# Substitutions in a nanobody against an SbsA Ig-like domain-containing protein

The target was an SbsA Ig-like domain-containing protein from Pseudomonadota.

Target sequence: MPVDPITATIIGSVVGSVIQEVNNLPPPSAPVPIEGVPRMLPENTLRGEMIVFSPTSAAVNGEMRMLAPGVQIRDPFNMVVLPGMLRQQVPVRYQTDPSGAISKVWVLSQREAAQP

Starting nanobody sequence: EVQLLESGGGEVQPGGSLRLSCAASGFTFSDYHMSWYRQAPGKQREWVSTIFDDGFISYAESVKGRFTISRDNAKNTLYLQMSSLRAEDTAVYYCAKIDFGKNGSPFDAPAYWGQGTLVTVKP

The two are predicted to dock like this:
């Protein structure tokens, strides 16, 4: 029974629904990996904790935000992912377009999230 | 008009449990994602958990394994079962209707909030 995200990533097992404290296991791992691929993130990005509700809507740090049409979201391995894949709250850096909608998102690994 | 009425808050010792309820009216409850948020004194409001209209559930990392969100669409009621409570869970808890899932416009249908219910976990 895989209870770690690393095993779930390799095997593709169900995550979250089978993890319980009753077995004296460590707390569930964070929804993002410890490390992703090395990459350069723009310096002028905003930071927050994001959850996506629809292709056009999200919350960042608890505040409701619009996602721009064609928003580009990259995971910690720098792969483009659909907004619907972010149904759990994750650490991000992001940029907005001139209307204030979120237009680019980088989902951070734990190592990246620990950086200032 | 949309109304959200939270209840069930109170004082509790560390390790204790509480069940919060949110009675909703003025909209087709089953069509909307529903969320709990909380705000501790002197801090920004923080997302706790969402139950989506299709039943998918997501939790903030700080509450996973301790809190359980649920809904009863027949009673138009959202619940939050809190267990293993800690001092850092002390906050005003708010029920929220999430309006963006059906029509895709983030600002045509603003999020609605209840008045909140206070949960105090004694140190």
């Amino acid at each position: 029974m895989p209870v770690d995200p690393i095993t779930a990533t390799i095997i593709g097992s169900v995550v979250g629904s089978v993890i319980q404290e009753v077995n004296n296991l460590p707390p569930p791992s964070a929804p993002v990996p410890i490390e992703g691929v090395p990459r350069m993130l723009p310096e002028n990005t905003l930071r927050g904790e994001m959850i996506v509700f629809s292709p056009t809507s999200a919350a960042v740090n608890g505040e409701m935000r619009m996602l721009a049409p064609g928003v580009q979201i990259r995971d910690p391995f720098n792969m483009v992912v659909l907004p619907g894949m972010l149904r759990q709250q994750v650490p991000v850096r992001y940029q907005t377009d001139p209307s204030g909608a979120i237009s680019k998102v980088w989902v951070l690994s734990q190592r990246e999230a620990a950086q200032p | 008009e949309v109304q959200l009425l939270e209840s069930g808050g109170g004082e509790v010792q560390p390790g204790g449990s509480l069940r919060l309820s949110c009675a909703a009216s003025g909209f087709t409850f089953s069509d909307y994602h529903m969320s709990w948020y909380r705000q501790a004194p002197g801090k920004q409001r923080e997302w706790v958990s969402t139950i989506f209209d299709d039943g998918f559930i997501s939790y903030a990392e700080s509450v996973k394994g301790r809190f359980t969100i649920s809904r009863d669409n027949a009673k138009n009621t959202l619940y939050l079962q809190m267990s293993s409570l800690r001092a850092e869970d002390t906050a005003v808890y708010y029920c929220a209707k999430i309006d963006f899932g059906k029509n895709g416009s983030p600002f045509d249908a603003p999020a609605y909030w209840g008045q909140g219910t206070l949960v105090t976990v004694k140190p």

All structures and binding effects described here were predicted by computation, and none was measured.

1. The first mutant combined F52→S in CDR2 with P106→E in CDR3 (numbering is sequential along each chain). F52 had rested against target R87, and P106 against target M66. Predicted binding was reduced relative to the starting design, which remained the parent, meaning the best design so far. No reliable pose emerged. Both substitutions made a nonpolar contact polar, so either could have been responsible.

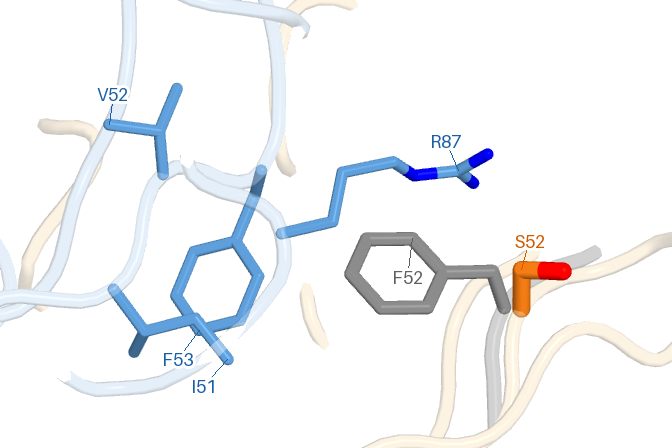
F52→S near target I51, V52, F53 and R87, with the old side chain in gray, the new one in orange and target residues in blue. Throughout, dashed lines are the polar contacts of just the one model drawn; a bond that most other predictions lack is treated as absent in the text.

2. F56→R, F100→D and D108→S came together. F56 had lain against target R87, F100 had grazed target S54, and D108 had made no steady contact. The set was predicted to impair binding and was dropped. The mutant could not be placed with confidence, although repulsion between the new arginine and target R87 was one plausible cause.

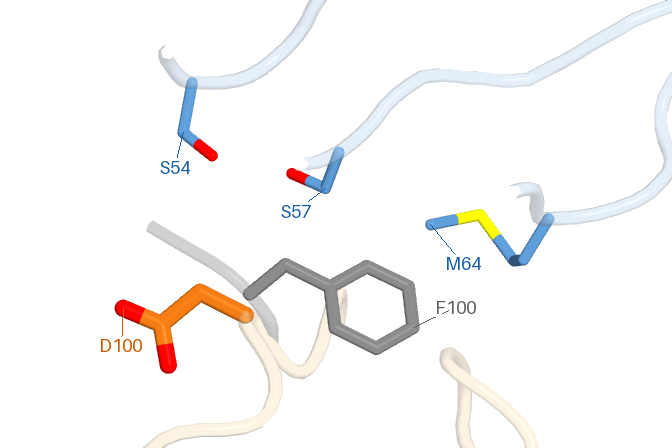
F100→D beside target S54, S57 and M64.

3. F52→L changed a ring that met target R87, while G104→S changed a residue that brushed target T56. The pair was predicted to be deleterious and was not kept. Its binding geometry was uncertain. Leucine may have been a poor substitute for a flat ring, or serine may have restricted a loop that needed glycine's flexibility.

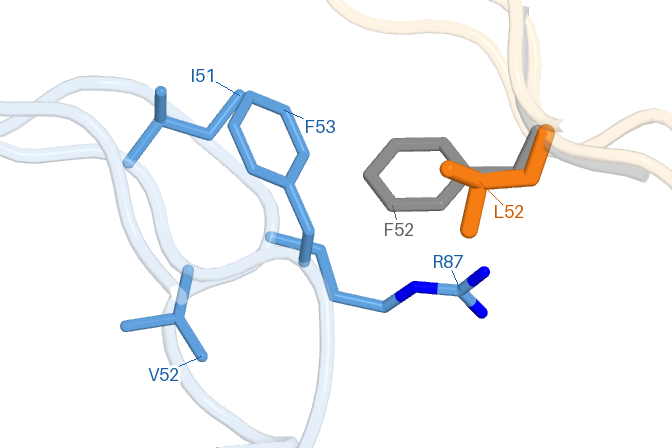
F52→L among target I51, V52, F53 and R87.

4. D54→Y replaced the CDR2 aspartate that formed a salt bridge with target R87. It was expected to reduce affinity, so the parent stayed. There was no dependable pose to inspect, but tyrosine is bulky and uncharged, and losing the charge pair was the simplest explanation.

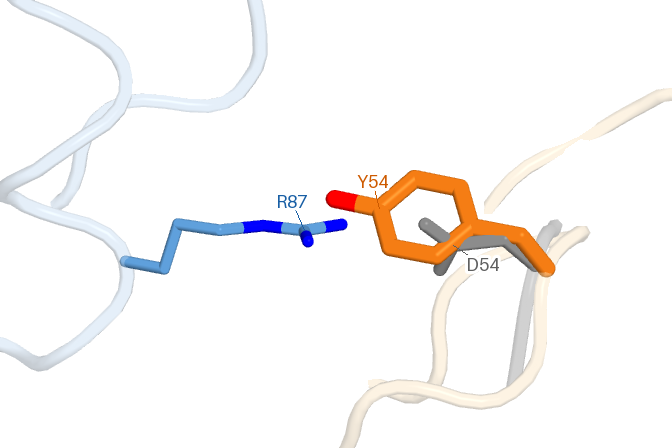
D54→Y next to target R87.

5. This mutant carried H33→V in CDR1, plus I98→F and G101→Y in CDR3. I98 had packed against target F53, while H33 and G101 had only skimmed target F53 and S54, respectively. Predicted binding was essentially unchanged, and the parent was retained. Without a trustworthy pose, the contacts could not show whether the substitutions were individually neutral or offset one another.

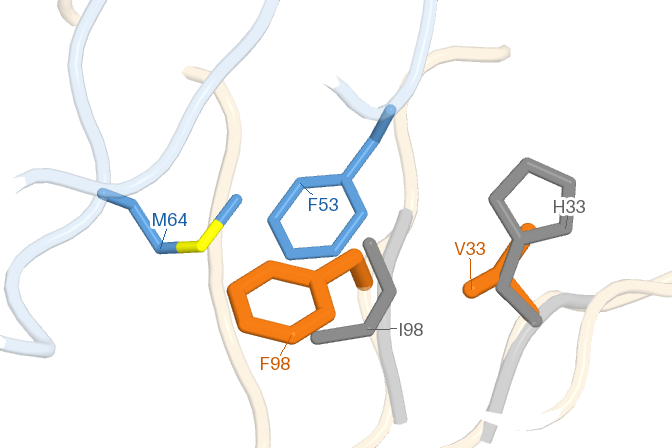
I98→F and H33→V with target F53 and M64.

6. D54→S altered the salt-bridge partner of target R87, and F100→N altered the ring at the edge of target S54. Together they were predicted to destabilize the complex, and both were discarded. The pose was unresolved. As in mutant 4, the missing negative charge was a likely contributor, though it was not isolated here.

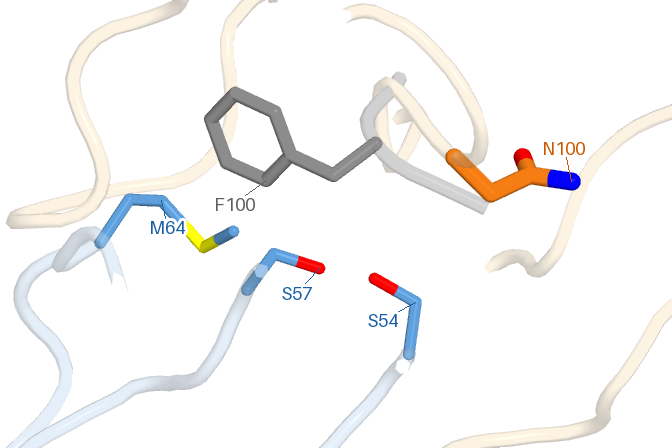
F100→N near target S54, S57 and M64.

7. F52→E and D54→L changed two partners of target R87, alongside F100→I at the light contact with target S54. The combination was predicted to impair binding, leaving the parent in place. No convincing pose was found. An acid at position 52 apparently could not make up for the combined loss of the original side chains.

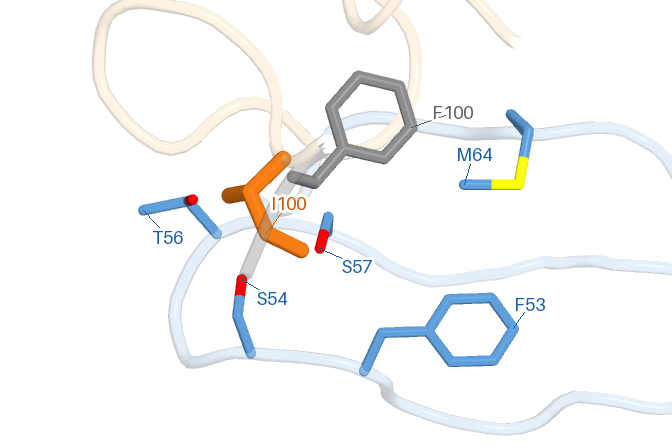
F100→I with target F53, S54, T56, S57 and M64.

8. F107→G removed a CDR3 ring that had leaned on target M66. Predicted binding was improved, and this mutant became the parent. G107 hardly reached M66, so direct contact did not explain the gain. Removing bulk or adding backbone freedom may have let the loop settle more comfortably against the target.

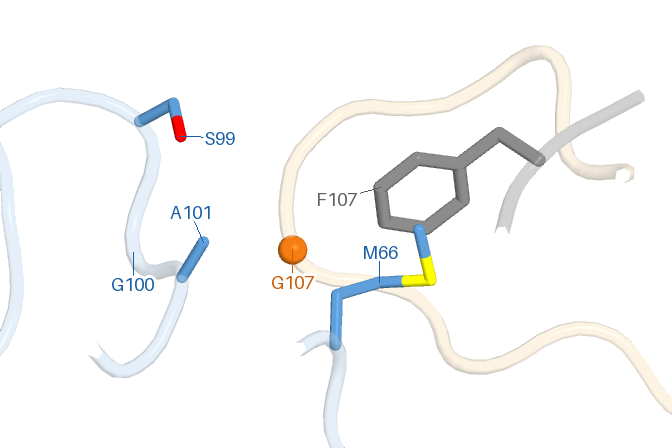
F107→G near target M66, S99, G100 and A101.

9. F52→E was made alone in the new parent, where F52 contacted both F53 and R87 of the target. It was predicted to be strongly deleterious and was rejected. The mutant had no well-defined pose. Glutamate can pair with arginine in principle, but this position probably needed an aromatic face, a reading also consistent with the serine and leucine mutants.

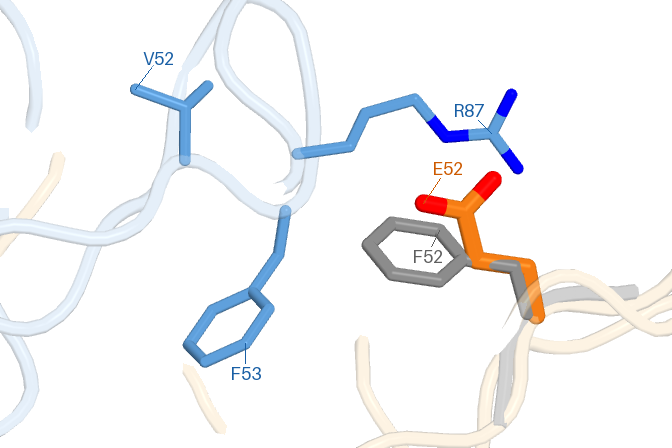
F52→E beside target V52, F53 and R87.

10. F100→D replaced a ring that by now sat against target S54. This substitution was expected to enhance affinity and was carried forward. D100 kept the S54 contact, and binder Y59 gained a backbone hydrogen bond to target Q88. A small polar side chain may have suited the serine's surroundings better. The same substitution had appeared in mutant 2, where its companions or the different parent may have masked a benefit.

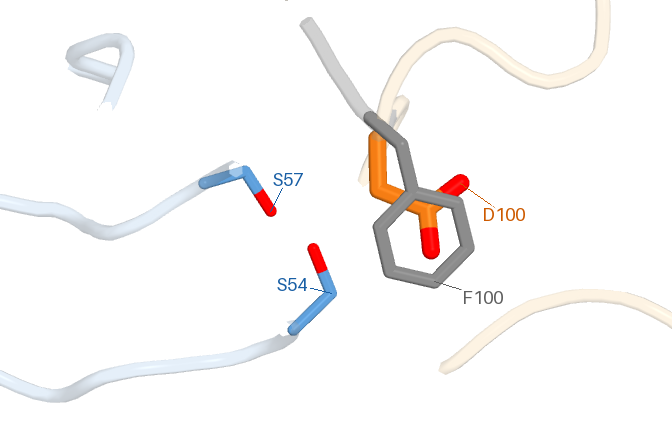
F100→D with target S54 and S57.

11. I98→N put an amide where isoleucine had nestled against target F53 and M64. Predicted binding was greatly reduced, and I98 was kept. N98 still met F53 but lost M64, and the pose shifted. Binder W47 gained contacts with target F53 and G62, including a backbone-to-backbone hydrogen bond with G62. Meanwhile, binder Y37, F52 and Y59 lost their respective contacts with target G62, F53 and Q88. The isoleucine probably held the nanobody in register on this hydrophobic patch.

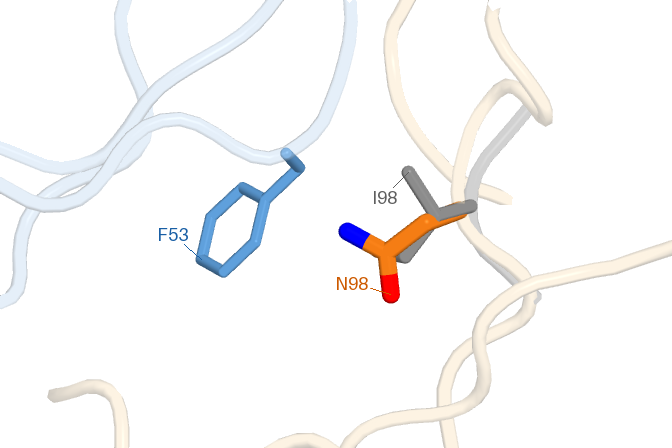
I98→N next to target F53.

12. D54→E and F56→L changed the acid that paired with target R87 and a ring that flanked it. The pair was predicted to destabilize the complex severely and was set aside. E54 still formed the salt bridge and L56 still touched R87, so the contacts alone did not account for the drop. A longer acid and a branched side chain may have fitted the arginine less well.

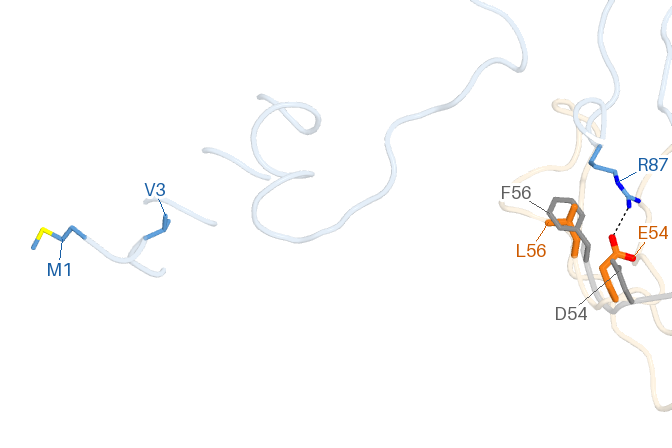
F56→L and D54→E near target M1, V3 and R87.

13. F56→W was paired with P110→Y. F56 had bordered target R87, and P110 in CDR3 had made only glancing contact with target M64. A large improvement in binding was predicted, making this the new parent. W56 kept R87 and also reached target D4, whereas Y110 remained at the fringe of M64. The broader ring offered a plausible explanation, but neither substitution was tested alone.

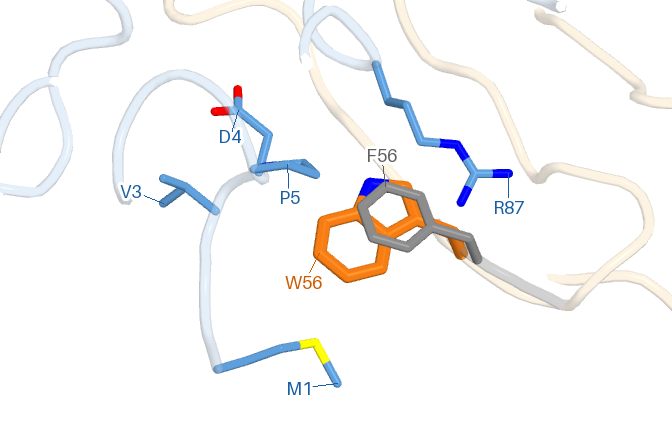
F56→W with target M1, V3, D4, P5 and R87.

14. D54→E, this time alone, lengthened the acid paired with target R87 by one methylene. It was expected to reduce affinity, and aspartate stayed. The salt bridge survived, but the pose moved, suggesting that the nanobody had to shift to accommodate the extra length. Reach seemed to matter here as well as charge.

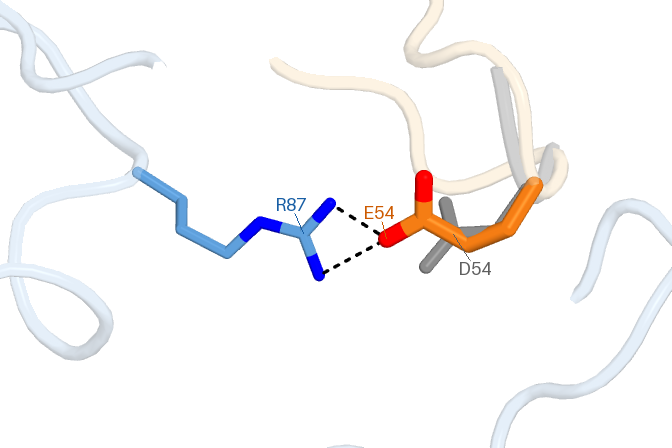
D54→E beside target R87.

15. H33→R replaced a histidine that, in this parent, lay against target F53 and hydrogen-bonded to its backbone. The substitution was predicted to impair binding sharply and was not adopted. No reliable pose was obtained. Arginine was probably too long to reproduce the compact ring's combination of packing and hydrogen bonding.

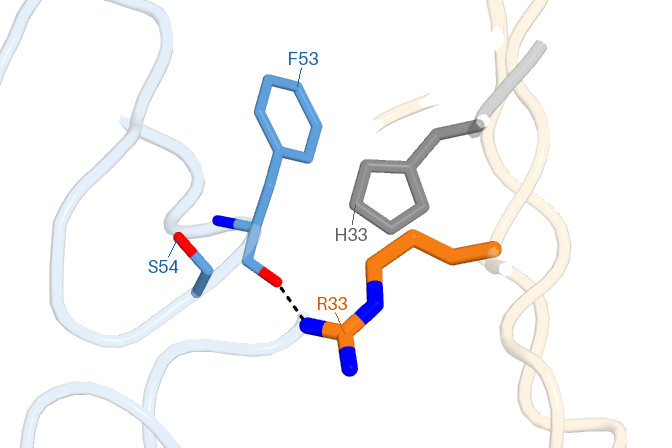
H33→R near target F53 and S54.

16. S58→R changed a CDR2 serine that hydrogen-bonded to the backbone of target R87 and contacted target Q88. Predicted binding was reduced, so the parent stood. R58 only brushed those two residues, the hydrogen bond was gone, and binder E61 lost its contact with target P31. A long, positive side chain likely fitted poorly where a short hydroxyl had reached the backbone.

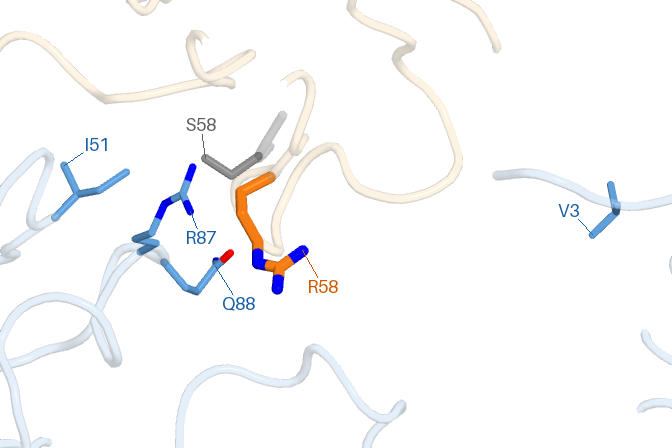
S58→R among target V3, I51, R87 and Q88.

17. W56→F, A109→V and Y110→K were combined. W56 had contacted target D4 and R87, A109 had rested on target M64, and Y110 had scarcely touched M64. The set was predicted to be beneficial, and all three were kept. F56 retained R87 but lost D4, and K110 stayed marginal, while V109 spread across target S57, M64, R65 and M66. Valine's added nonpolar surface was the likeliest source of the gain, although no mutant isolated it.

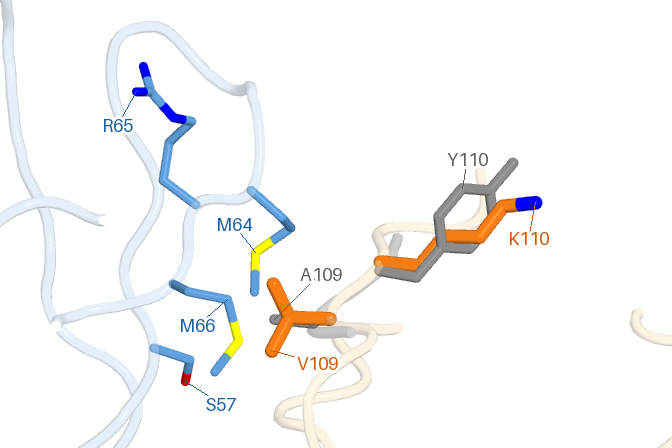
A109→V and Y110→K with target S57, M64, R65 and M66.

Mutant 17 was the best design overall, with a confidently modelled interface and predicted binding far better than at the start. It differed from the starting nanobody by F100→D, F107→G, A109→V and P110→K.

Final sequence: EVQLLESGGGEVQPGGSLRLSCAASGFTFSDYHMSWYRQAPGKQREWVSTIFDDGFISYAESVKGRFTISRDNAKNTLYLQMSSLRAEDTAVYYCAKIDDGKNGSPGDVKAYWGQGTLVTVKP

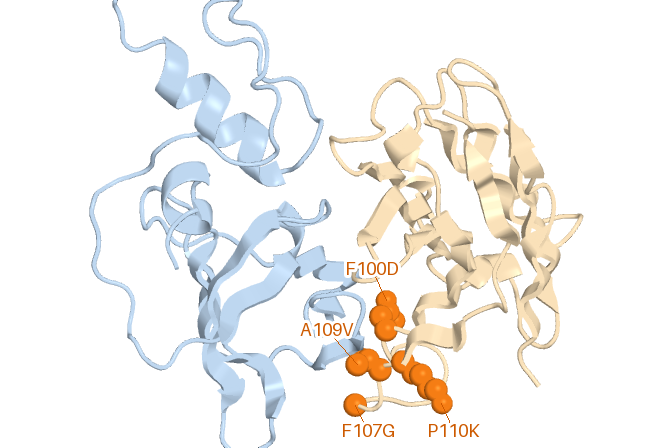
The whole final complex, with the target in pale blue, the binder in pale orange and side chains that differ from the start as orange spheres.

Around target R87, the predictions favored a closely fitted CDR2: aromatic rings at binder positions 52 and 56, aspartate at 54 for the salt bridge, and a small serine at 58 to reach the backbone. On the hydrophobic patch at target F53 and M64, they favored isoleucine at 98, and the best design added valine at 109 against target M64 through M66. Histidine at 33 supplied packing and a hydrogen bond at target F53, although one neutral mutant of the starting design had lacked it. Elsewhere in CDR3, aspartate at 100 and glycine at 107 were each preferred to phenylalanine. Framework residues Y37, W47 and E61 also met the target but were never varied.

The predictions argued against arginine at 33 or 58, a polar residue such as asparagine at 98, and lengthening or neutralizing the acid at 54. Every mutant that gave up the aromatic ring at 52 or 56 also had reduced predicted binding, though only at 52 was that change tested alone.